The target is a HIRAN domain-containing protein from Flavobacteriaceae. The site facing the antibody Fv is made mostly of loops, with short stretches of helix and strand between them.

Target sequence: MQRDYFLRFNIAGFSYYEGAIAFKKLQIGKKLNLKPEPKNVHDKHAVEIYFKTLKLGYIPRQDSRKIALLLKYGFDKFQARIQCINPEAHPEAQIEVILYLVEKKAV

Starting Fv: VH: EVQLVQSGAEVKKPGSSVKVSCKASGYTFTRYSDHWVRQAPGQGLEWIGEIILNTLKTKYNQKFKDRATLTVDKSTSTAYMELSSLRSEDTAVYYCARLEIKPGGGITIVWGQGTLVTVSS VL: DIQMTQSPSSVSASVGDRVTITCKASQSIRNFLAWYQQKPGKSPKLLIYKANNLQSGVPSRFSDSGSGTDFTLTISSLQPEDFATYFCQQLTLYPLTFGGGTKVEIK

Here is the predicted structure of the unmutated complex.
């Protein structure tokens, strides 16, 4: 599968959601799911990050608007994966996500 | 906006303990951590530790191992820092600071007014 | 521990001057840096978190740049209310260490 690097960021708010429950299951290369929150009263462009059903946090504010807008208008070529896990770091610096662009395939 | 109000100044003898309170008022998010920082007279800022609200997990600067204890009373919206076995070099202004996480990853940090702790014979 | 080396320790400047303060980390902290302003007898106030993310109510004359190990806070046109001590703090690894401070004083 052809994929191109698009963006890297750390999960914002990782320690404040279900990250502690998920932590043992998180591994480099594992897939993450992005979920826009367009009805979020604090930020219409907030994008949640999940591992399976576990909420890990958000895409950082500086990156989330453009991603949220693309998802709103039907863009479906993002693939999010765990790039780094730094267990000794502050929780805001523990989980790095890489966002790839992938060629469209039959879903 | 959250406001942090700390307990008043204290004078302590060496070997005793001090417990500084930090009460939050106003709007606050449900996802935050409380940090404690001190500043000795004429000196820079020194990080003591952090307590995360939703897990109550704590992290301490190794310099304060076994002497510092951070707690939170959610019912009164009050954080506490207790420092035991006080020495004269613990004389400082002690600050609480709250790091709040907004939905969408935004962060705010608000500081209390500081509490002077003087340790002298 | 990550050592934060801040320079200069003081700067003497006039209203209207451009002031530049640097912070160097002993190892990479990526963009996990905060800048604070502290006036005599007052608690610190957050100016910038995670490089170029101004706190609400902070004038646009404050900006930062850098990533990794070398960071710069810039005041583009110094105002009378900007005479204060400025600190950086890394937020990547425990303990969350501060720089030694830079006192900005009137010439």
């Amino acid at each position: 599968m052809q994929r191109d690097y698009f963006l890297r960021f750390n999960i914002a708010g990782f320690s404040y959601y279900e990250g502690a429950i998920a932590f043992k299951k998180l591994q480099i290369g594992k897939k993450l799911n992005l979920k826009p929150e367009p009805k979020n009263v604090h930020d219409k462009h907030a994008v949640e990050i999940y591992f399976k059903t576990l909420k890990l946090g958000y895409i950082p504010r500086q990156d989330s608007r453009k991603i949220a807008l693309l998802l709103k208008y039907g863009f479906d070529k993002f693939q999010a994966r765990i790039q780094c896990i730094n267990p000794e770091a502050h929780p805001e610096a523990q989980i790095e996500v890489i966002l790839y662009l992938v060629e469209k395939k039959a879903v | 906006e959250v406001q942090l109000v700390q307990s008043g100044a204290e004078v302590k003898k060496p070997g005793s303990s001090v417990k500084v309170s930090c009460k939050a008022s106003g709007y606050t998010f449900t996802r935050y951590s409380d940090h404690w920082v001190r500043q000795a007279p004429g000196q820079g800022l020194e990080w003591i530790g952090e307590i995360i609200l939703n897990t109550l997990k704590t992290k301490y600067n190794q310099k304060f191992k076994d002497r510092a204890t951070l707690t939170v009373d959610k019912s009164t919206s009050t954080a506490y820092m207790e420092l035991s076995s006080l020495r004269s070099e613990d004389t400082a202004v002690y600050y609480c600071a709250r790091l709040e996480i907004k939905p969408g990853g935004g962060i705010t940090i608000v500081w209390g007014q500081g509490t002077l702790v003087t340790v002298s014979s | 521990d990550i050592q934060m080396t801040q320079s200069p320790s003081s700067v003497s400047a006039s209203v209207g001057d451009r002031v530049t303060i640097t912070c160097k980390a002993s190892q990479s902290i990526r963009n996990f840096l905060a800048w604070y302003q502290q006036k005599p007898g007052k608690s610190p106030k957050l100016l910038i978190y995670k490089a170029n993310n101004l706190q609400s109510g902070v004038p646009s004359r404050f900006s930062d740049s850098g990533s990794g190990t070398d960071f710069t806070l810039t005041i583009s046109s110094l105002q009378p209310e900007d005479f204060a001590t400025y600190f950086c703090q890394q937020l990547t690894l425990y303990p969350l260490t501060f720089g030694g401070g830079t006192k900005v004083e009137i010439k």

All structures and binding effects here are computed, and none is measured. Residues are numbered sequentially along each chain, and those without a VH or VL label belong to the target.

In the starting model, VH gathers around Tyr16, using VH Arg31, Ser33, Ile52, Asn54 and Ile101, while VH Phe29 and Pro103 rest against His42. CDR-L3 follows the loop from Ala89 to Pro91, where VH Glu50 also hydrogen-bonds to His90. CDR-L1 reaches the strand residues Asn10 and Glu96. Each candidate is built on the running best, and its mutations are kept only if it ranks higher.

The first candidate pairs VH G106R with VL R30K, and the modelled interaction gets weaker. VH Gly106 in CDR-H3 only grazes Arg61, and the arginine finds no lasting partner. VL Lys30 keeps the hydrogen bond to Asn10 and the salt bridge to Glu96, and VH Ile107 gains contact with Glu92. The contacts do not explain the loss, though a new positive charge near Arg61 may be unwelcome.

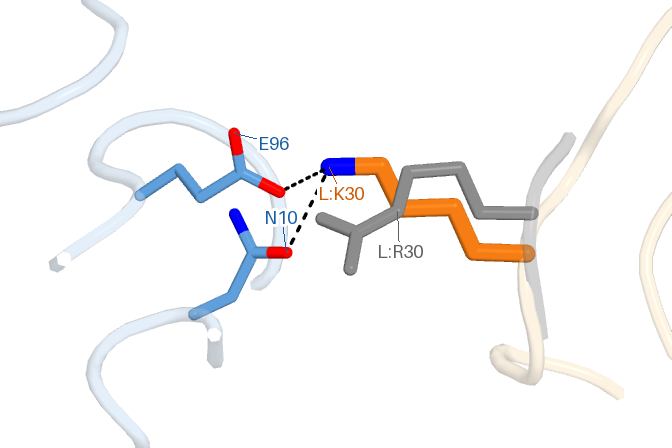
VL R30K beside Asn10 and Glu96, with the old side chain gray, the new one orange and target residues blue. Throughout, dashed lines are the polar contacts of just the one model drawn; some don't hold up in repeat predictions, and the text doesn't count them.

With VH P103A and VL L96F, the modelled interaction becomes much weaker. The CDR-H3 proline lies against His42 and the CDR-L3 leucine against His90, but the mutant cannot be placed reliably on the target. Alanine may offer too little surface, or phenylalanine too much bulk.

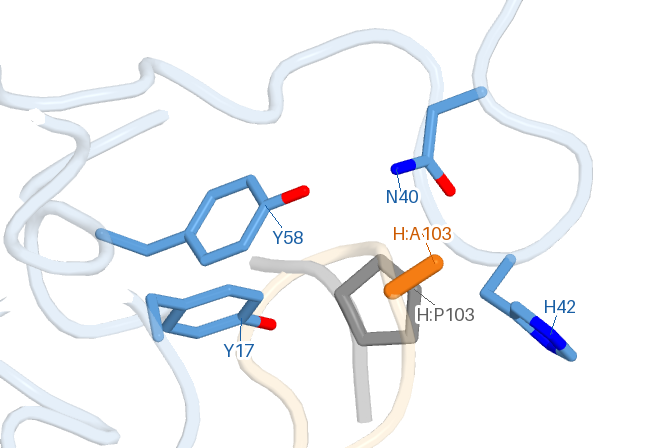
VH P103A with Tyr17, Asn40, His42 and Tyr58.

VL F32I with VL Y94V weakens the modelled interaction sharply. VL Phe32 covers Asn10, Glu92 and Ala93, and VL Tyr94 lies on His90 and Pro91. The new pose is uncertain, but smaller, branched side chains plausibly cannot replace the broad faces of these rings.

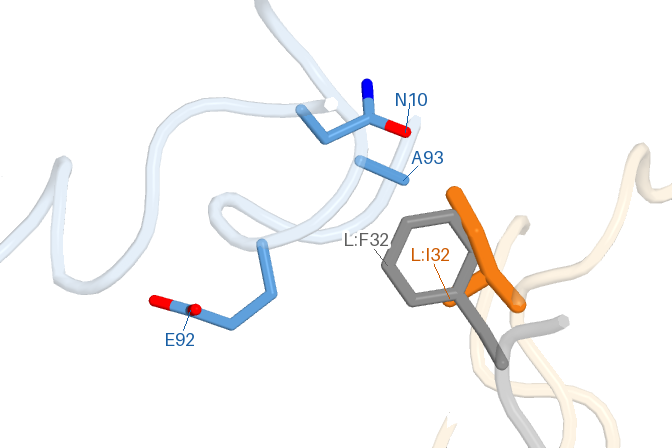
VL F32I with Asn10, Glu92 and Ala93.

In CDR-H2, VH I52V and VH N54D give a weaker modelled interaction. Both original residues touch Tyr16, and the asparagine hydrogen-bonds to its backbone. Valine has less reach, and aspartate replaces an amide that can donate hydrogen bonds with a charged acceptor. Either could matter, but there is no dependable pose to check against.

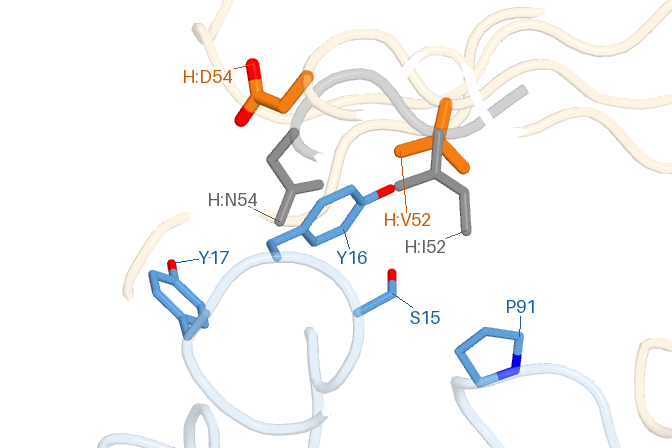
VH I52V and N54D with Ser15, Tyr16, Tyr17 and Pro91.

Combining VH L99I and VL K50L leaves the modelled interaction about the same. VH Leu99 brushes Tyr16, VL Lys50 brushes Pro60 and Gln62, and neither replacement holds a steady contact. Such glancing contacts seem to contribute little, and the start remains the running best.

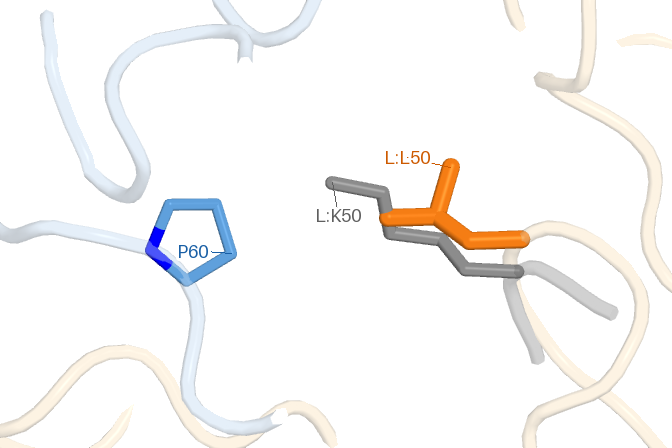
VL K50L beside Pro60.

Next come VH I101V and VL N53D, and the modelled interaction gets stronger. In CDR-H3, the shorter valine stays on Tyr16 but gives up Gly13. In CDR-L2, the asparagine has no stable partner, whereas the aspartate just reaches Arg61 and Gln62. Attraction to Arg61 or an easier fit near Tyr16 could be responsible, and both mutations enter the running best.

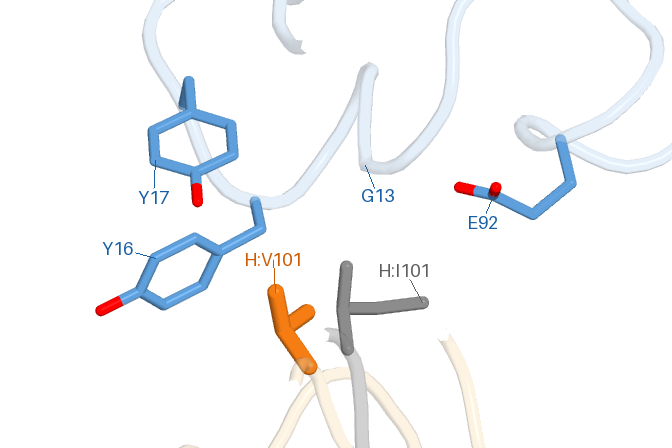
VH I101V with Gly13, Tyr16, Tyr17 and Glu92.

On that background, VH G105L and VL R30L make the modelled interaction far weaker. VL Leu30 loses the hydrogen bond to Asn10 and the salt bridge to Glu96, neither of which a hydrocarbon side chain can supply. VH Gly105 skims Ala12, Tyr17 and Tyr58, while its replacement settles on His42 and the pose shifts. Lost polar bonds and added bulk in CDR-H3 may both contribute.

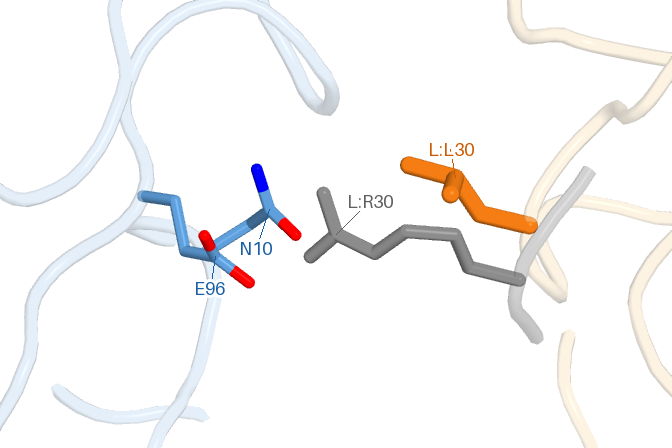
VL R30L with Asn10 and Glu96.

The CDR-H1 pair VH T30S and VH Y32L leaves the modelled interaction essentially unchanged. In the running best, VH Tyr32 sits against Gly13, Ser15, Tyr16 and Glu92, hydrogen-bonding to Glu92 and the Ser15 backbone. Leucine loses those bonds but preserves most of the packing. VH Ser30 meets Tyr16 more fully than the threonine does, while VH Val101 slips off it. These changes may offset one another, and the pair is not kept.

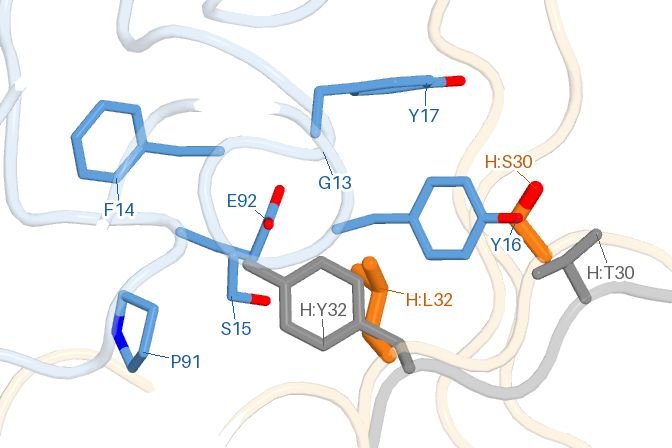
VH Y32L and T30S with Gly13 through Tyr17, Pro91 and Glu92.

When VH Y32T is made alone, the modelled interaction gets much weaker. The tyrosine's packing and hydrogen bonds shrink to a faint contact with Tyr16, and VH Glu50 loses its bond to His90. Here the cost belongs to a single mutation. Set beside the leucine variant, it suggests that this position needs a side chain long enough to fill the space between Gly13 and Glu92.

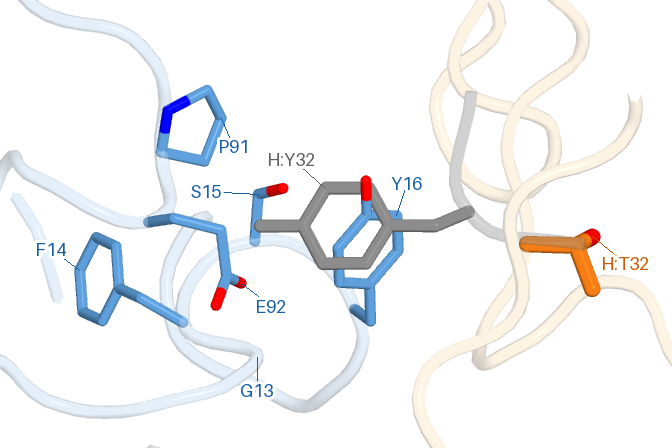
VH Y32T with Gly13 through Tyr16, Pro91 and Glu92.

VL L91V makes no appreciable difference to the modelled interaction. Leucine and valine alike sit at the edge of His90, so this CDR-L3 side chain appears to carry little load. VH Leu99 gains packing against Tyr16 without evident benefit, and the running best stands.

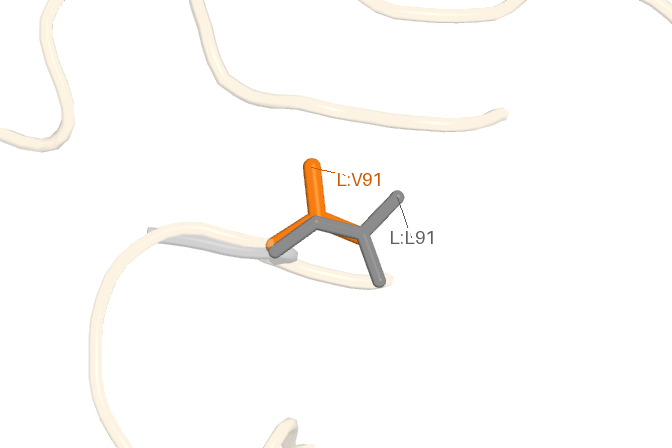
VL L91V, with no target residue near enough to be drawn.

With VL R30H and VL Y94I together, the modelled interaction weakens greatly. No trustworthy pose emerges, so the reasons are inferred. Histidine is shorter than arginine and mostly neutral, making it a poor partner for Glu96, and isoleucine lacks the ring that covers Ala89 and His90 in the running best.

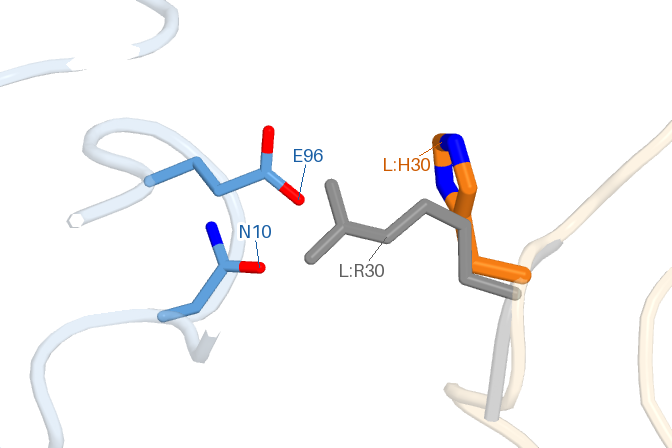
VL R30H laid onto the earlier design's pose, with Asn10 and Glu96.

VH K102I with VL D53W strengthens the modelled interaction. The CDR-H3 lysine has no regular contact, but isoleucine lies against His42. The tryptophan turns a marginal approach to Arg61 and Gln62 into packing on Arg61, and VH Gly105 gains a backbone-to-backbone hydrogen bond with that same arginine. Aromatic rings pair well with arginine, which may explain part of the gain, although neither mutation is isolated. Both are carried forward.

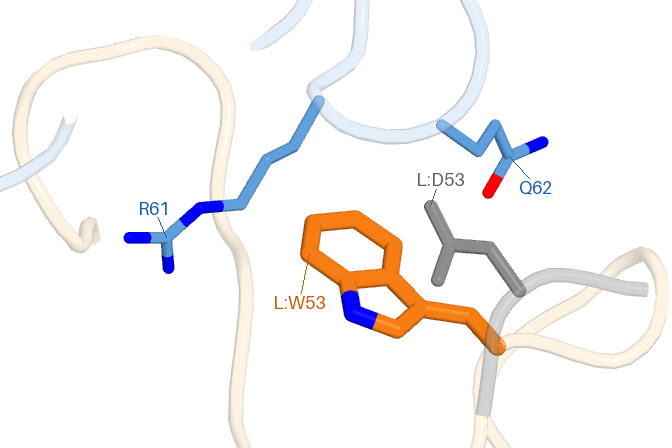
VL D53W with Arg61 and Gln62.

Introducing glycines through VH I102G and VL T92G leaves the modelled interaction far weaker. VH Gly102 gives up His42 and only grazes Tyr17, while VL Gly92 keeps the main-chain hydrogen bond to His90. CDR-H1 changes its contacts too, as VH Arg31 engages Tyr16 and Tyr17 but VH Tyr32 loses Gly13 and Ser15. The added flexibility may unsettle the loops beyond the mutated positions.

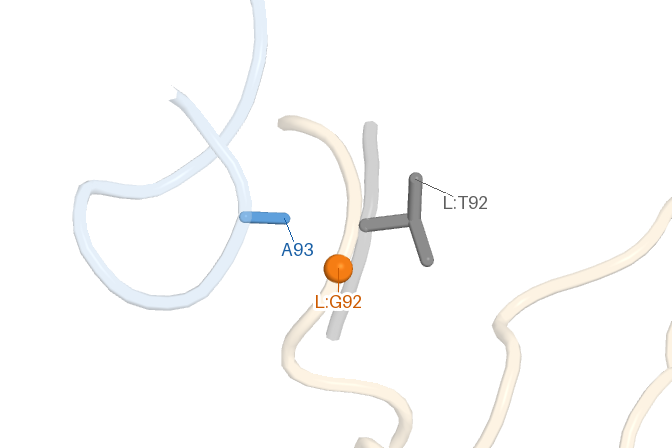
VL T92G beside Ala93.

For VH Y32I with VH G105L, the modelled interaction is much weaker. Isoleucine scarcely reaches Ser15 and Glu92 and makes none of the tyrosine's hydrogen bonds. VH Leu105 touches His42, Asp43 and Arg61 but loses the backbone bond to Arg61. Elsewhere, VH Val101 leaves Tyr17 and VL Arg30 gains a bond to the Ala93 backbone. Isoleucine, like threonine, branches close to the backbone, which may suit VH position 32 less well than leucine's shape, though VH Leu105 could share the blame.

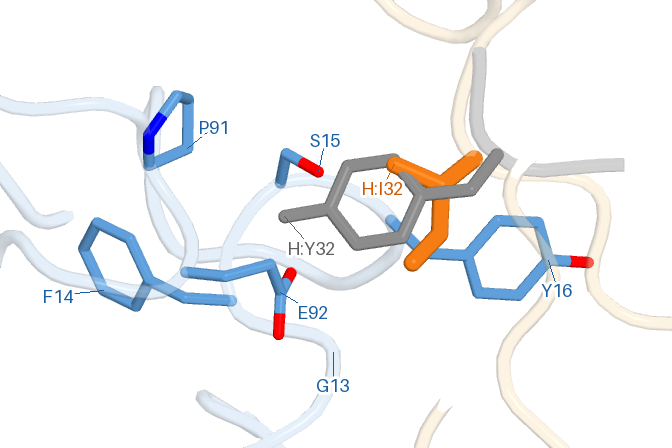
VH Y32I with Gly13 through Tyr16, Pro91 and Glu92.

The single mutation VL W53Y gives a stronger modelled interaction and becomes part of the running best. Tyrosine lies against Arg61 just as tryptophan does, so the contacts do not account for the difference. A smaller ring with a polar tip may simply fit this spot more comfortably.

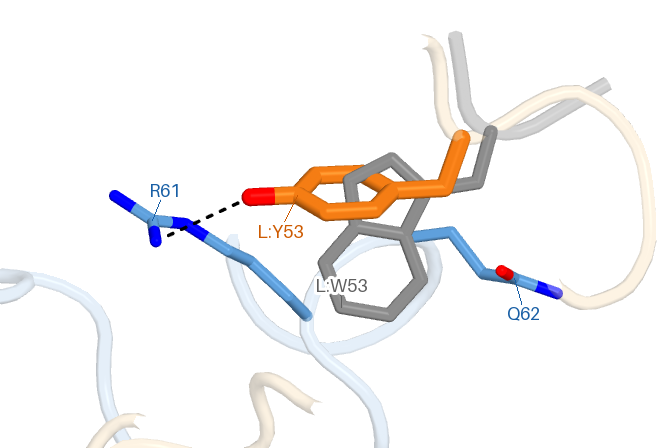
VL W53Y with Arg61 and Gln62.

In CDR-L3, VL L93I and VL Y94I weaken the modelled interaction severely. Both original residues rest on Ala89, the tyrosine also covers His90, and the mutant has no reliable placement. Every candidate that removes VL Tyr94 fares badly, which points to its ring, although each carries a second mutation.

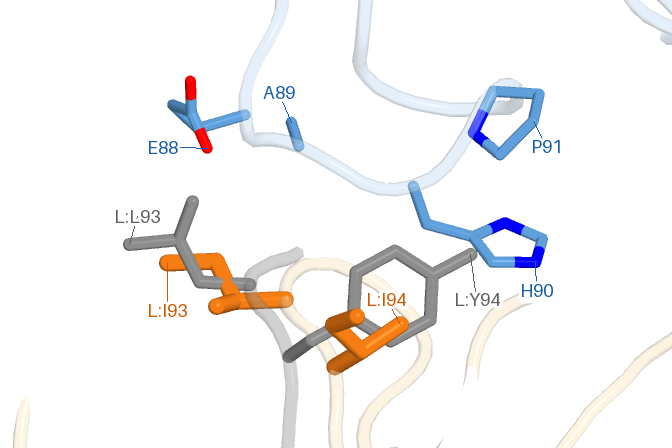
VL L93I and Y94I with Glu88, Ala89, His90 and Pro91.

The best design overall is the VL W53Y candidate, which differs from the start by VH I101V, VH K102I and VL N53Y. Its modelled interaction is far stronger than that of the start, and its interface is predicted with confidence.

Final Fv: VH: EVQLVQSGAEVKKPGSSVKVSCKASGYTFTRYSDHWVRQAPGQGLEWIGEIILNTLKTKYNQKFKDRATLTVDKSTSTAYMELSSLRSEDTAVYYCARLEVIPGGGITIVWGQGTLVTVSS VL: DIQMTQSPSSVSASVGDRVTITCKASQSIRNFLAWYQQKPGKSPKLLIYKANYLQSGVPSRFSDSGSGTDFTLTISSLQPEDFATYFCQQLTLYPLTFGGGTKVEIK

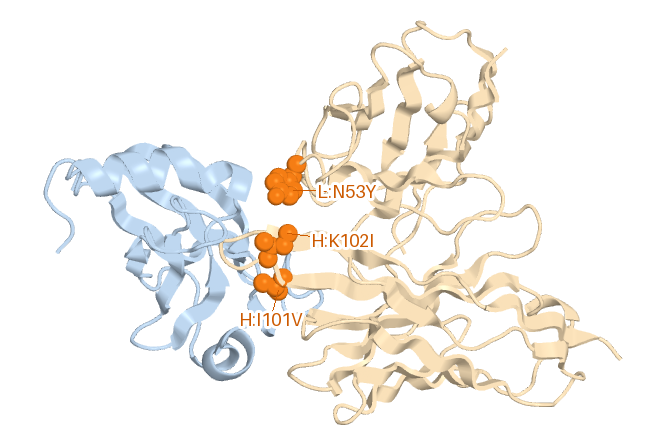
The whole final complex, with the target pale blue, the Fv pale orange and side chains that differ from the start as orange spheres.

The predictions favor a binder that covers both the Gly13 to Tyr17 segment and the Ala89 to Ala93 loop. VH Tyr32 bridges them, with leucine tolerated alongside VH T30S. On the first segment, VH Val101 supplies compact hydrophobic packing and VH Asn54 an amide for bonding to the backbone. The loop is held by the rings of VL Phe32 and VL Tyr94, the aliphatic VL Leu93 and VH Ile52, and hydrogen bonds to His90 from VH Glu50 and the VL Thr92 backbone.

Around that core, the predictions favor a long cationic side chain, arginine, at VL 30 for Asn10 and Glu96, and an aromatic at VL 53 for Arg61, preferably tyrosine. In CDR-H3 they favor VH Pro103 against His42, VH Gly105 with its backbone bond to Arg61, and VH Ile102, although its own His42 contact does not persist in the final model. The clearest thing to avoid is threonine at VH 32. Paired mutations also argue against isoleucine there, bulk at VH 105 or 106, new glycines in the contact loops, and small branched residues in place of the VL aromatics.